# Antibody Fv variants against a Thiotrichaceae WGR domain-containing protein

Target, a WGR domain-containing protein from Thiotrichaceae: MIKIWINKKTRRHYTAHFQEDLLGDLILVQSWGSLDSGVGRIQKRLMQNKREGFLAVEAISRTRKKHKYTLINKEAKSGQ

Starting Fv, numbered sequentially along each chain: VH: EVQLVESGGGLIQPGGSLRLSCVVSGFTVSDYHVSWIRQAPGKGLEWVSVISPDGTTRYADSVKGRFTISRDSSQNTLYLQMNSLRAEDTAVYYCARLNYRSSAWGQGTLVTVSS VL: DIQMTQSPSPLSASVGDRVTITCQASQDIGDDLNWYQQKPGKAPKLLIHDASSLQAGVPSRFSGSGSGTDFTFTISSLQPEDIATYYCQQSYSNKYTFGGGTKVEIK

Structure prediction before any mutation:
């Protein structure tokens, strides 16, 4: 699963995806920055379980919508 | 290599206090959700408390208000401060890193609360 | 809080027998259920995560199934080294809870 939001007015992007490391940890990887530069930030958060991960992505989605971002990636939920 | 080593258990009278320690290696204690789980003699596993990377703590109702989980990142150590101890707190106390599909446990330290 | 009810407890079986342990959650937890094995004097060991997925190195005679509220753990052919207590544990909430355990003994 990967989700990508953009705000066309401010020309910024926001991404979120999950990564599982070799130890079996579930990691939420978030990145954001300007579409006009190659410089942005990355934050990694260790999730306790799948439900925490799901709730975190839903919270991100609500915040991006509030700040006028548009989801531009319609990736299938299963298998990621 | 991930290791968790508990210490600080012992015999204490009801109403007393005790602080358990769990020294971890192979990971940074503040990067993971780390928990205390206990097991009374001859009984099942009971989750006690967790501290999350962001510092959030949660407790089982049976210990809330009496126990405090904490950590010291400079010593890579998890703690459980146990106050107002009761006979029913008698158990082997494990520290554990339980994160998604990842499970690592110490060997436990025995706390006996008896008059 | 989510309550986990295991049965049977205890369980006696012969070497080679198929062993089945059930676990019931007090609410729908999807497939967020783990199975642990604990041998006397040792810390618990995770065998199965997400109801049915084996941890690396776990023998294929161990299996799990179920979703929602009803879950099953199976040892297809009991071996002497499988003498242990088995626990289900929900990983759905931030307050993990365990079932009461099932002690498996050889007849």
């Amino acid at each position: 699963m990967i989700k990508i939001w953009i705000n066309k007015k401010t020309r910024r992007h926001y991404t979120a995806h999950f990564q599982e490391d070799l130890l079996g940890d579930l990691i939420l990887v978030q990145s954001w920055g300007s579409l006009d530069s190659g410089v942005g930030r990355i934050q990694k958060r260790l999730m306790q379980n799948k439900r925490e991960g799901f709730l975190a992505v839903e919270a991100i989605s609500r915040t991006r919508k509030k700040h006028k971002y548009t989801l531009i990636n319609k990736e299938a939920k299963s298998g990621q | 290599e991930v290791q968790l080593v508990e210490s600080g258990g012992g015999l204490i009278q009801p109403g007393g206090s005790l602080r358990l320690s769990c020294v971890v290696s192979g990971f940074t204690v503040s990067d993971y959700h780390v928990s205390w789980i206990r097991q009374a003699p001859g009984k099942g596993l009971e989750w006690v408390s967790v501290i999350s990377p962001d510092g959030t703590t949660r407790y089982a109702d049976s210990v809330k208000g009496r126990f405090t989980i904490s950590r010291d990142s400079s010593q890579n150590t998890l703690y459980l401060q146990m106050n107002s101890l009761r006979a029913e707190d008698t158990a082997v106390y494990y520290c554990a890193r339980l994160n998604y599909r990842s499970s690592a446990w110490g060997q436990g330290t025995l706390v006996t609360v008896s008059s | 809080d989510i309550q986990m009810t295991q049965s049977p407890s205890p369980l006696s079986a012969s070497v080679g027998d198929r062993v089945t342990i059930t676990c019931q959650a007090s609410q729908d937890i999807g497939d967020d259920l783990n199975w642990y094995q604990q041998k006397p004097g040792k810390a618990p060991k995770l065998l199965i995560h997400d109801a049915s997925s084996l941890q690396a190195g776990v023998p294929s005679r161990f299996s799990g199934s179920g979703s929602g509220t009803d879950f099953t753990f199976t040892i297809s052919s009991l071996q002497p080294e499988d003498i242990a207590t088995y626990y289900c544990q929900q990983s759905y909430s931030n307050k993990y809870t365990f079932g009461g355990g099932t002690k498996v003994e050889i007849k």

All structures and binding effects described here are predicted by computer, and none has been measured at the bench.

## The heavy-chain loops and the charged contacts

The first mutant, VH p.His33Asn + VH p.Asn99Ser, ranks worse than the starting design, which remains the template. In CDR-H1, His33 lies against target Leu46 and Gln48 and hydrogen-bonds to their backbone, while Asn99 in CDR-H3 also touches Leu46. The mutant cannot be placed reliably on the target. Both replacements are smaller and may leave Leu46 poorly covered, but their effects cannot be separated.

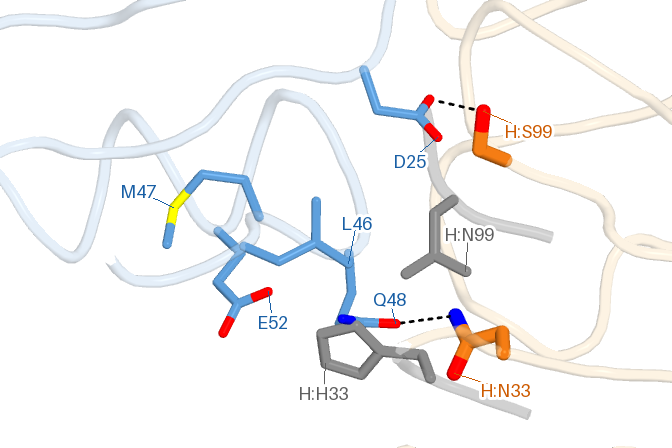
VH p.His33Asn + VH p.Asn99Ser near target Asp25, Leu46 and Gln48, with old side chains gray, new ones orange and target residues blue. Each close-up shows one of several predicted models, with close polar atoms joined by dashes; the description keeps to bonds found in a majority of the models.

VH p.Arg101Tyr + VL p.Asp32Trp is less likely to bind, by the model. VH Arg101 in CDR-H3 forms a salt bridge with target Glu20 and meets Gly24 through packing and a backbone hydrogen bond. VL Asp32 in CDR-L1 pairs with target Lys50. The mutant's position is uncertain, but neutral aromatic rings cannot reproduce either charge pair, which plausibly explains the decline.

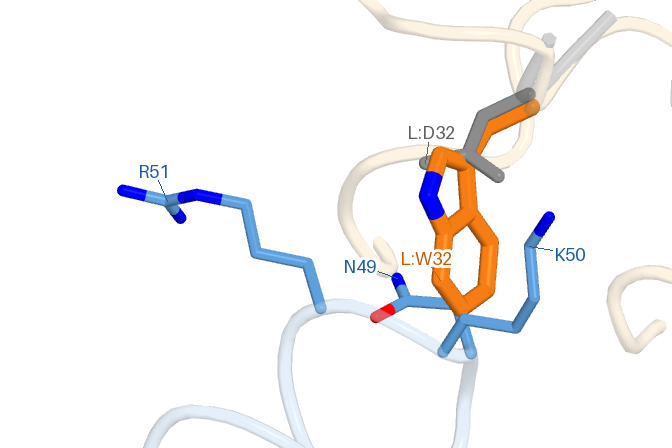
VL p.Asp32Trp, overlaid on the template's pose, near target Asn49, Lys50 and Arg51.

With VH p.Asp31Asn, the ranking is essentially unchanged, and the template stays. This CDR-H1 aspartate only grazes target Leu46, so its charge probably contributes little. The asparagine's contacts are unknown because the modelled complex is unreliable.

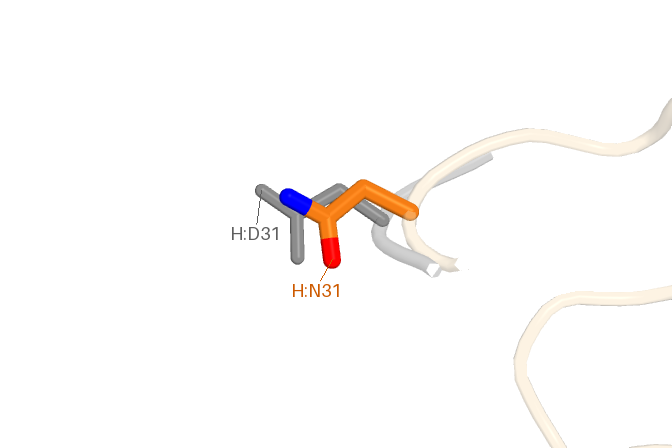
VH p.Asp31Asn, with no target residue near enough to be drawn.

## Around target Gln48 and the acidic strands

VL p.Asn94Thr is expected to hurt binding. Asn94 in CDR-L3 hydrogen-bonds to target Gln48 through its own backbone, which threonine could also do, so the contact alone does not explain the result. A branched side chain might disturb the loop's shape, though there is no dependable structure to confirm this.

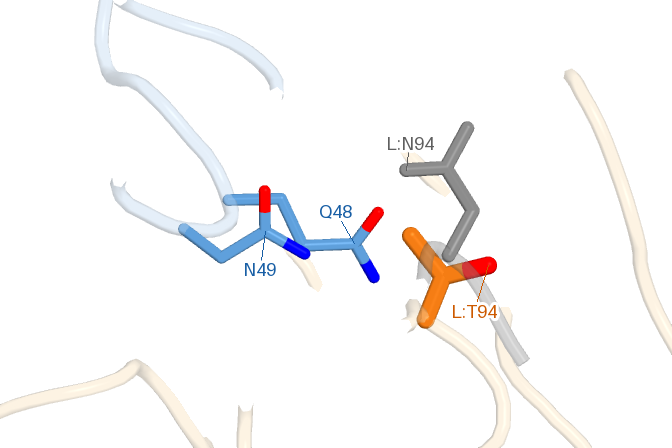
VL p.Asn94Thr beside target Gln48 and Asn49.

The pair VH p.Arg101Phe + VL p.Asp31Ser is inferior by the score. It removes the salt bridge from VH Arg101 to target Glu20 and the one from VL Asp31 to target Lys50, and no convincing arrangement emerges. As before, neutralizing charges that complement the target looks costly, though neither change is tested alone.

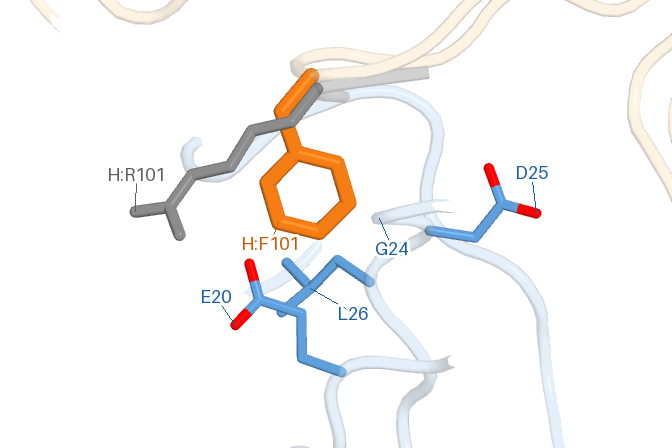
VH p.Arg101Phe near target Glu20, Gly24, Asp25 and Leu26.

VL p.Tyr96Thr also ranks worse. The CDR-L3 tyrosine rests against target Gln48 and hydrogen-bonds to its backbone. Threonine retains a hydroxyl but probably lacks the reach for either contact, although the mutant's placement is unresolved.

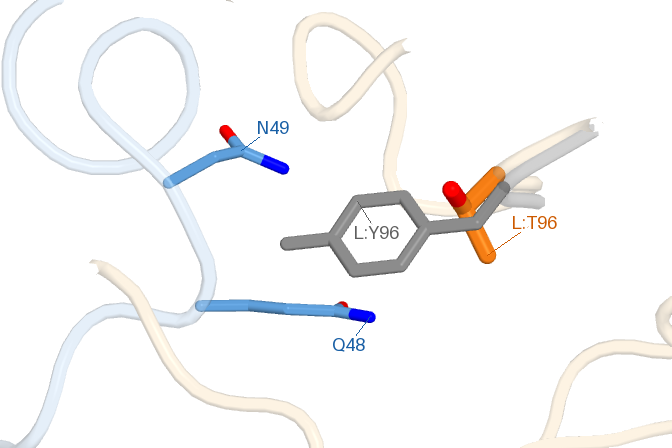
VL p.Tyr96Thr beside target Gln48 and Asn49.

By the model, VH p.Ser102Thr makes binding less likely. Ser102 in CDR-H3 hydrogen-bonds to target Asp25. Threonine offers the same hydroxyl, so its extra methyl group may crowd the site or turn that hydroxyl away. Without a trustworthy model of the complex, this remains a guess.

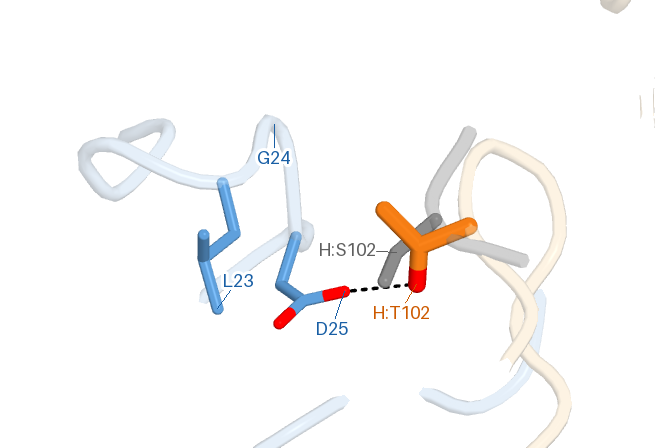
VH p.Ser102Thr near target Leu23, Gly24 and Asp25.

## The basic helix at target Lys50 and Arg51

VL p.Ser91Asn + VL p.Tyr92Asp ranks about level with the template and is not kept. In CDR-L3, Asp92 replaces the tyrosine's packing against target Arg51 with a salt bridge and a backbone hydrogen bond. Next door, Asn91 only brushes target Gln48 and Asn49, losing the backbone bond that Ser91 makes to Asn49. VL Tyr96 also shifts its hydrogen bond from the backbone of Gln48 to the side chain. The gains and losses may simply cancel.

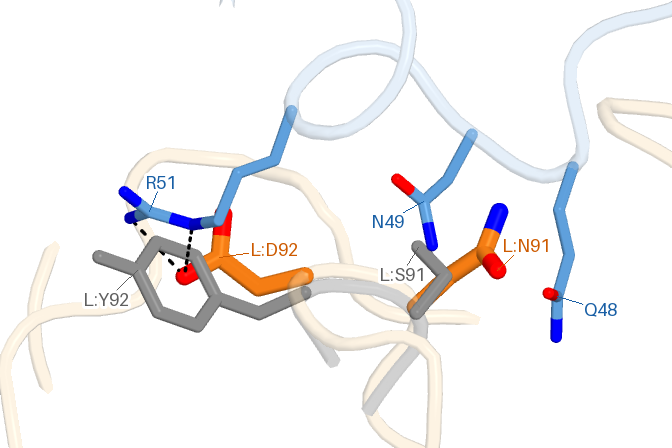
VL p.Ser91Asn + VL p.Tyr92Asp near target Gln48, Asn49 and Arg51.

The combination VL p.Asp31Gln + VL p.Tyr92Lys is expected to hurt. Glutamine cannot keep the aspartate's salt bridge to target Lys50, and lysine brings positive charge to where the tyrosine meets target Arg51. The model finds no clear fit, but both changes would be expected to suit this basic patch poorly.

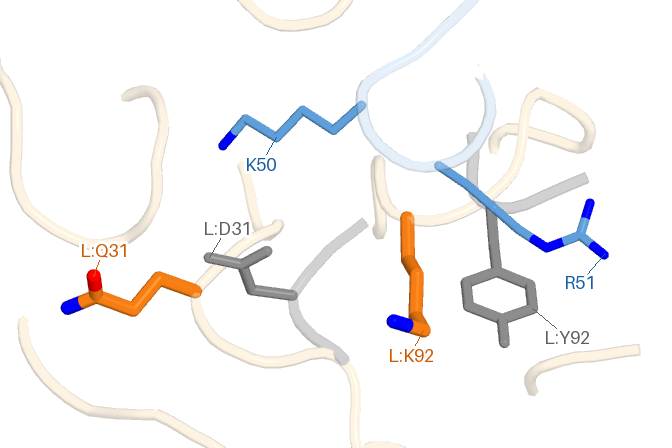
VL p.Asp31Gln + VL p.Tyr92Lys beside target Lys50 and Arg51.

VH p.Tyr100Leu + VL p.Tyr92Asp ranks better, and this mutant becomes the template. VL Asp92 keeps contact with target Arg51 and adds a salt bridge. In CDR-H3, Leu100 still lies against target Lys50 but gives up the tyrosine's packing with Leu26 and its backbone bond to Gln48.

The surroundings adjust too. VH Tyr32 and Asn99 now touch target Leu23, VH Ser102 moves its hydrogen bond from target Asp25 to the Leu23 backbone, and VL Ser91 loses its bond to target Asn49. The smaller leucine may let the heavy chain settle toward Leu23, but neither change can be credited alone.

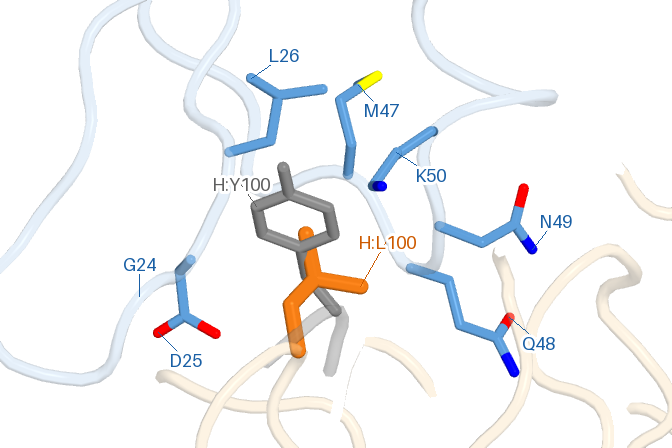
VH p.Tyr100Leu among target Gly24, Asp25, Leu26, Gln48, Asn49 and Lys50.

## CDR-H1, CDR-H2 and their target neighbors

VH p.Ser52Ile is far inferior by the score. Ser52 in CDR-H2 makes only glancing contact with target Gln48, and the mutant has no reliable placement. So light a contact does not account for the size of the drop. Perhaps the bulky, branched isoleucine crowds Gln48 or neighboring antibody residues.

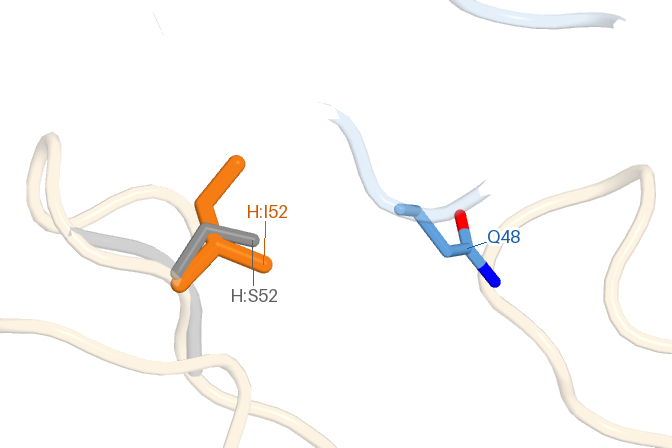
VH p.Ser52Ile beside target Gln48.

VH p.Tyr32Arg is more likely to bind, by the model, and joins the template. The CDR-H1 tyrosine lies against target Leu23 and Leu46. Arginine keeps the Leu23 contact and forms salt bridges with target Asp21 and Asp25, while VH Pro53 picks up Leu46 and VH Leu100 touches target Asn49. Arginine seems well suited here because its hydrocarbon stem can cover a leucine while its charged tip reaches the acids.

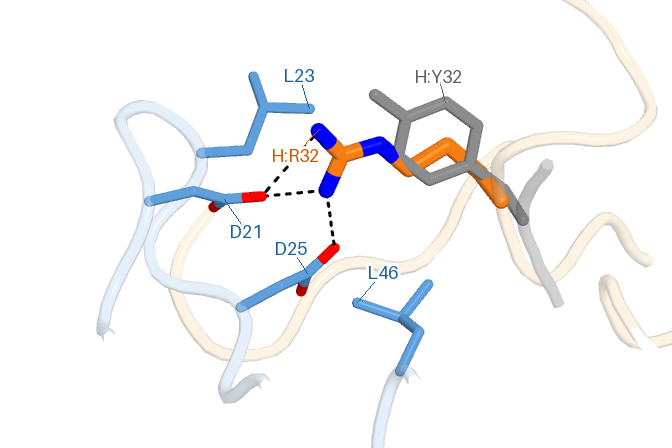
VH p.Tyr32Arg near target Asp21, Leu23, Asp25 and Leu46.

VH p.His33Phe is expected to help and is carried forward as well. Like the histidine in the template, phenylalanine sits against target Leu46, Met47 and Gln48, but it cannot hydrogen-bond to the Leu46 backbone. The contact of VH Pro53 with Leu46 and a backbone bond from VL Asp28 to target Arg51 also disappear. Since no contact is added, the gain may come from a more hydrophobic ring better matching this largely nonpolar surface.

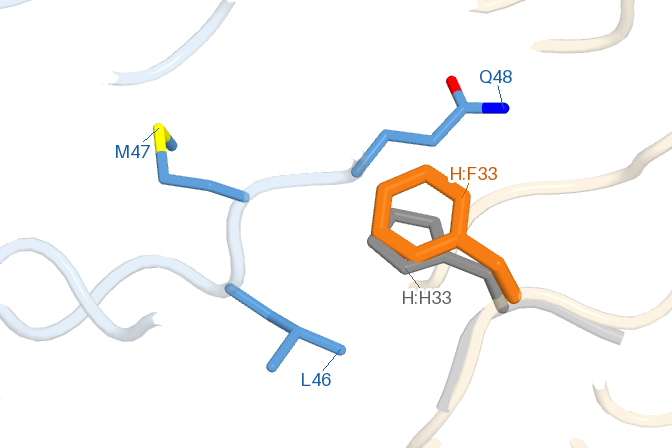
VH p.His33Phe against target Leu46, Met47 and Gln48.

## Target Gln48 and the surface toward Leu23

Against the updated template, VH p.Arg58Tyr + VL p.Tyr96Thr ranks worse. VH Arg58 in CDR-H2 has no consistent target partner, and tyrosine there only skims target Gln48. VL Thr96 loses both the packing and the hydrogen bond that Tyr96 makes with Gln48. That change was also unfavorable alone on the starting design, making it the likelier cause.

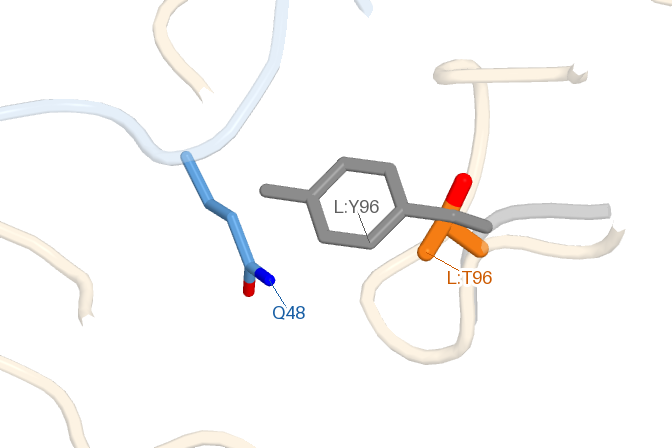
VL p.Tyr96Thr beside target Gln48.

The reversion VH p.Arg32Tyr is inferior by the score, so arginine stays. Tyrosine preserves the contact with target Leu23 but cannot form the salt bridges to Asp21 and Asp25. Packing of VH Leu100 with target Asp25 and of VH Arg101 with target Glu20 is lost too. This supports the inference that positive charge is what makes Arg32 useful.

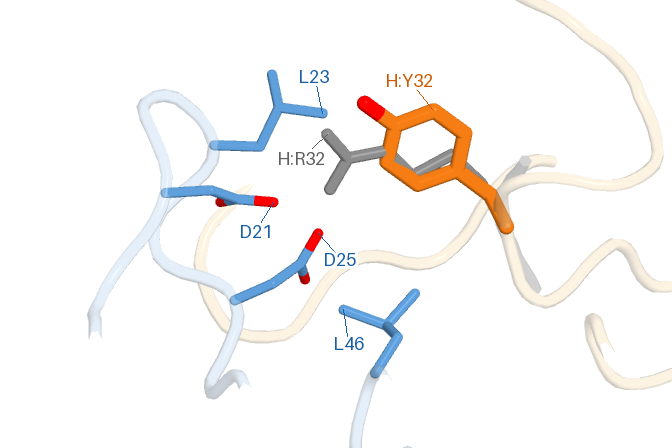
VH p.Arg32Tyr near target Asp21, Leu23, Asp25 and Leu46.

With VH p.Phe33Met, the design is much less likely to bind, by the model. Methionine still touches target Leu46 and Gln48 but misses Met47. VH Pro53 regains Leu46, while VL Tyr96 loses its hydrogen bond to Gln48. Hydrophobicity alone appears insufficient: a flat, rigid ring may fill this site and support Gln48 better than a flexible chain.

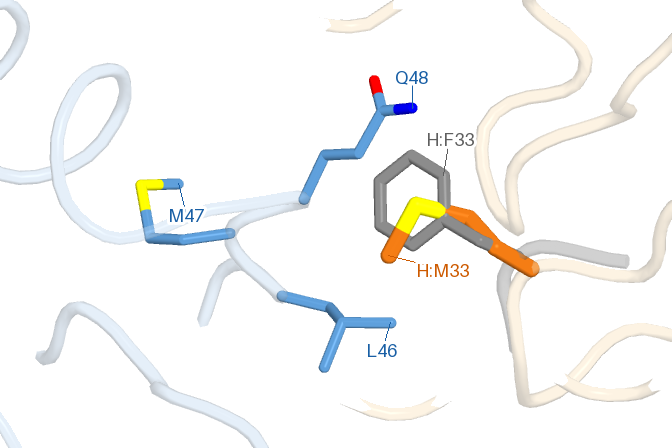
VH p.Phe33Met against target Leu46, Met47 and Gln48.

VL p.Ser91Asn, on its own, makes no appreciable difference to the ranking and is not adopted. Ser91 now only grazes target Asn49, and asparagine adds a similarly faint touch with Gln48. VH Pro53 gains contact with target Leu46, while VH Leu100 and Arg101 lose packing with target Asp25 and Glu20, respectively. This position seems to tolerate either small polar residue.

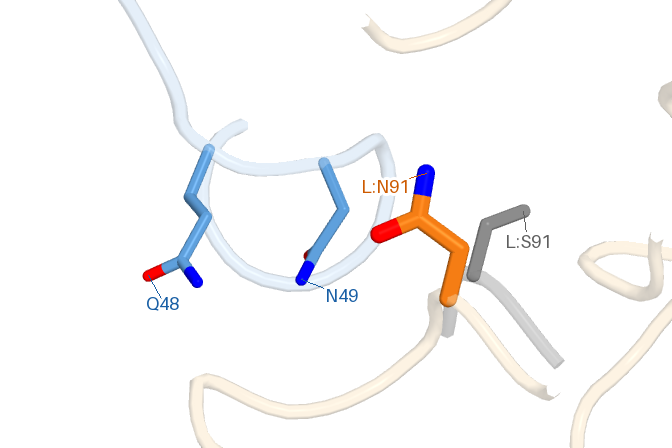
VL p.Ser91Asn beside target Gln48 and Asn49.

## The assembled interface

The best design overall carries VH p.Tyr32Arg + VH p.His33Phe + VH p.Tyr100Leu + VL p.Tyr92Asp. It ranks far better than the starting design, and its predicted interface is moderately confident.

Final Fv: VH: EVQLVESGGGLIQPGGSLRLSCVVSGFTVSDRFVSWIRQAPGKGLEWVSVISPDGTTRYADSVKGRFTISRDSSQNTLYLQMNSLRAEDTAVYYCARLNLRSSAWGQGTLVTVSS VL: DIQMTQSPSPLSASVGDRVTITCQASQDIGDDLNWYQQKPGKAPKLLIHDASSLQAGVPSRFSGSGSGTDFTFTISSLQPEDIATYYCQQSDSNKYTFGGGTKVEIK

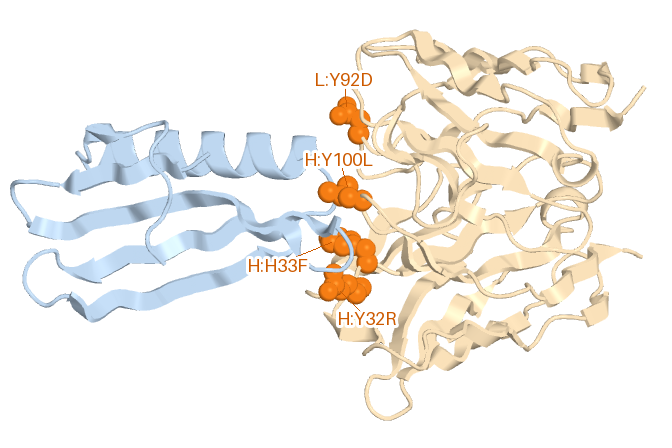
The whole final complex, with the target pale blue, the Fv pale orange and side chains that differ from the start as orange spheres.

The predictions favor a binder that matches the target's opposite charges on either side. On the acidic side, VH Arg32 pairs with target Asp21 and Asp25, and VH Arg101 with target Glu20, although it also lies near the like-charged Lys50. On the basic side, VL Asp31, Asp32 and Asp50 pair with target Lys50. VL Asp92 suits the neighborhood of target Arg51, though the final model shows only a backbone hydrogen bond there and its separate contribution is unknown.

Between these regions, the predictions favor aromatic rings: VH Phe33 against target Leu46, Met47 and Gln48, and VL Tyr96 packing and hydrogen-bonding with Gln48. CDR-H3 covers target Leu23 to Leu26, with a medium-sized hydrophobic Leu100 and a small polar Ser102, while the backbone of VL Ser93 and Asn94 holds target Asn49 and Gln48.

The predictions argue against replacing those rings with methionine at VH 33 or threonine at VL 96, and against putting branched side chains at VH 52, VH 102 or VL 94. They also disfavor removing the charge of VH Arg32. On the weaker evidence of paired changes, it is best to avoid neutralizing VH Arg101, VL Asp31 or VL Asp32, or placing a positive charge opposite target Arg51.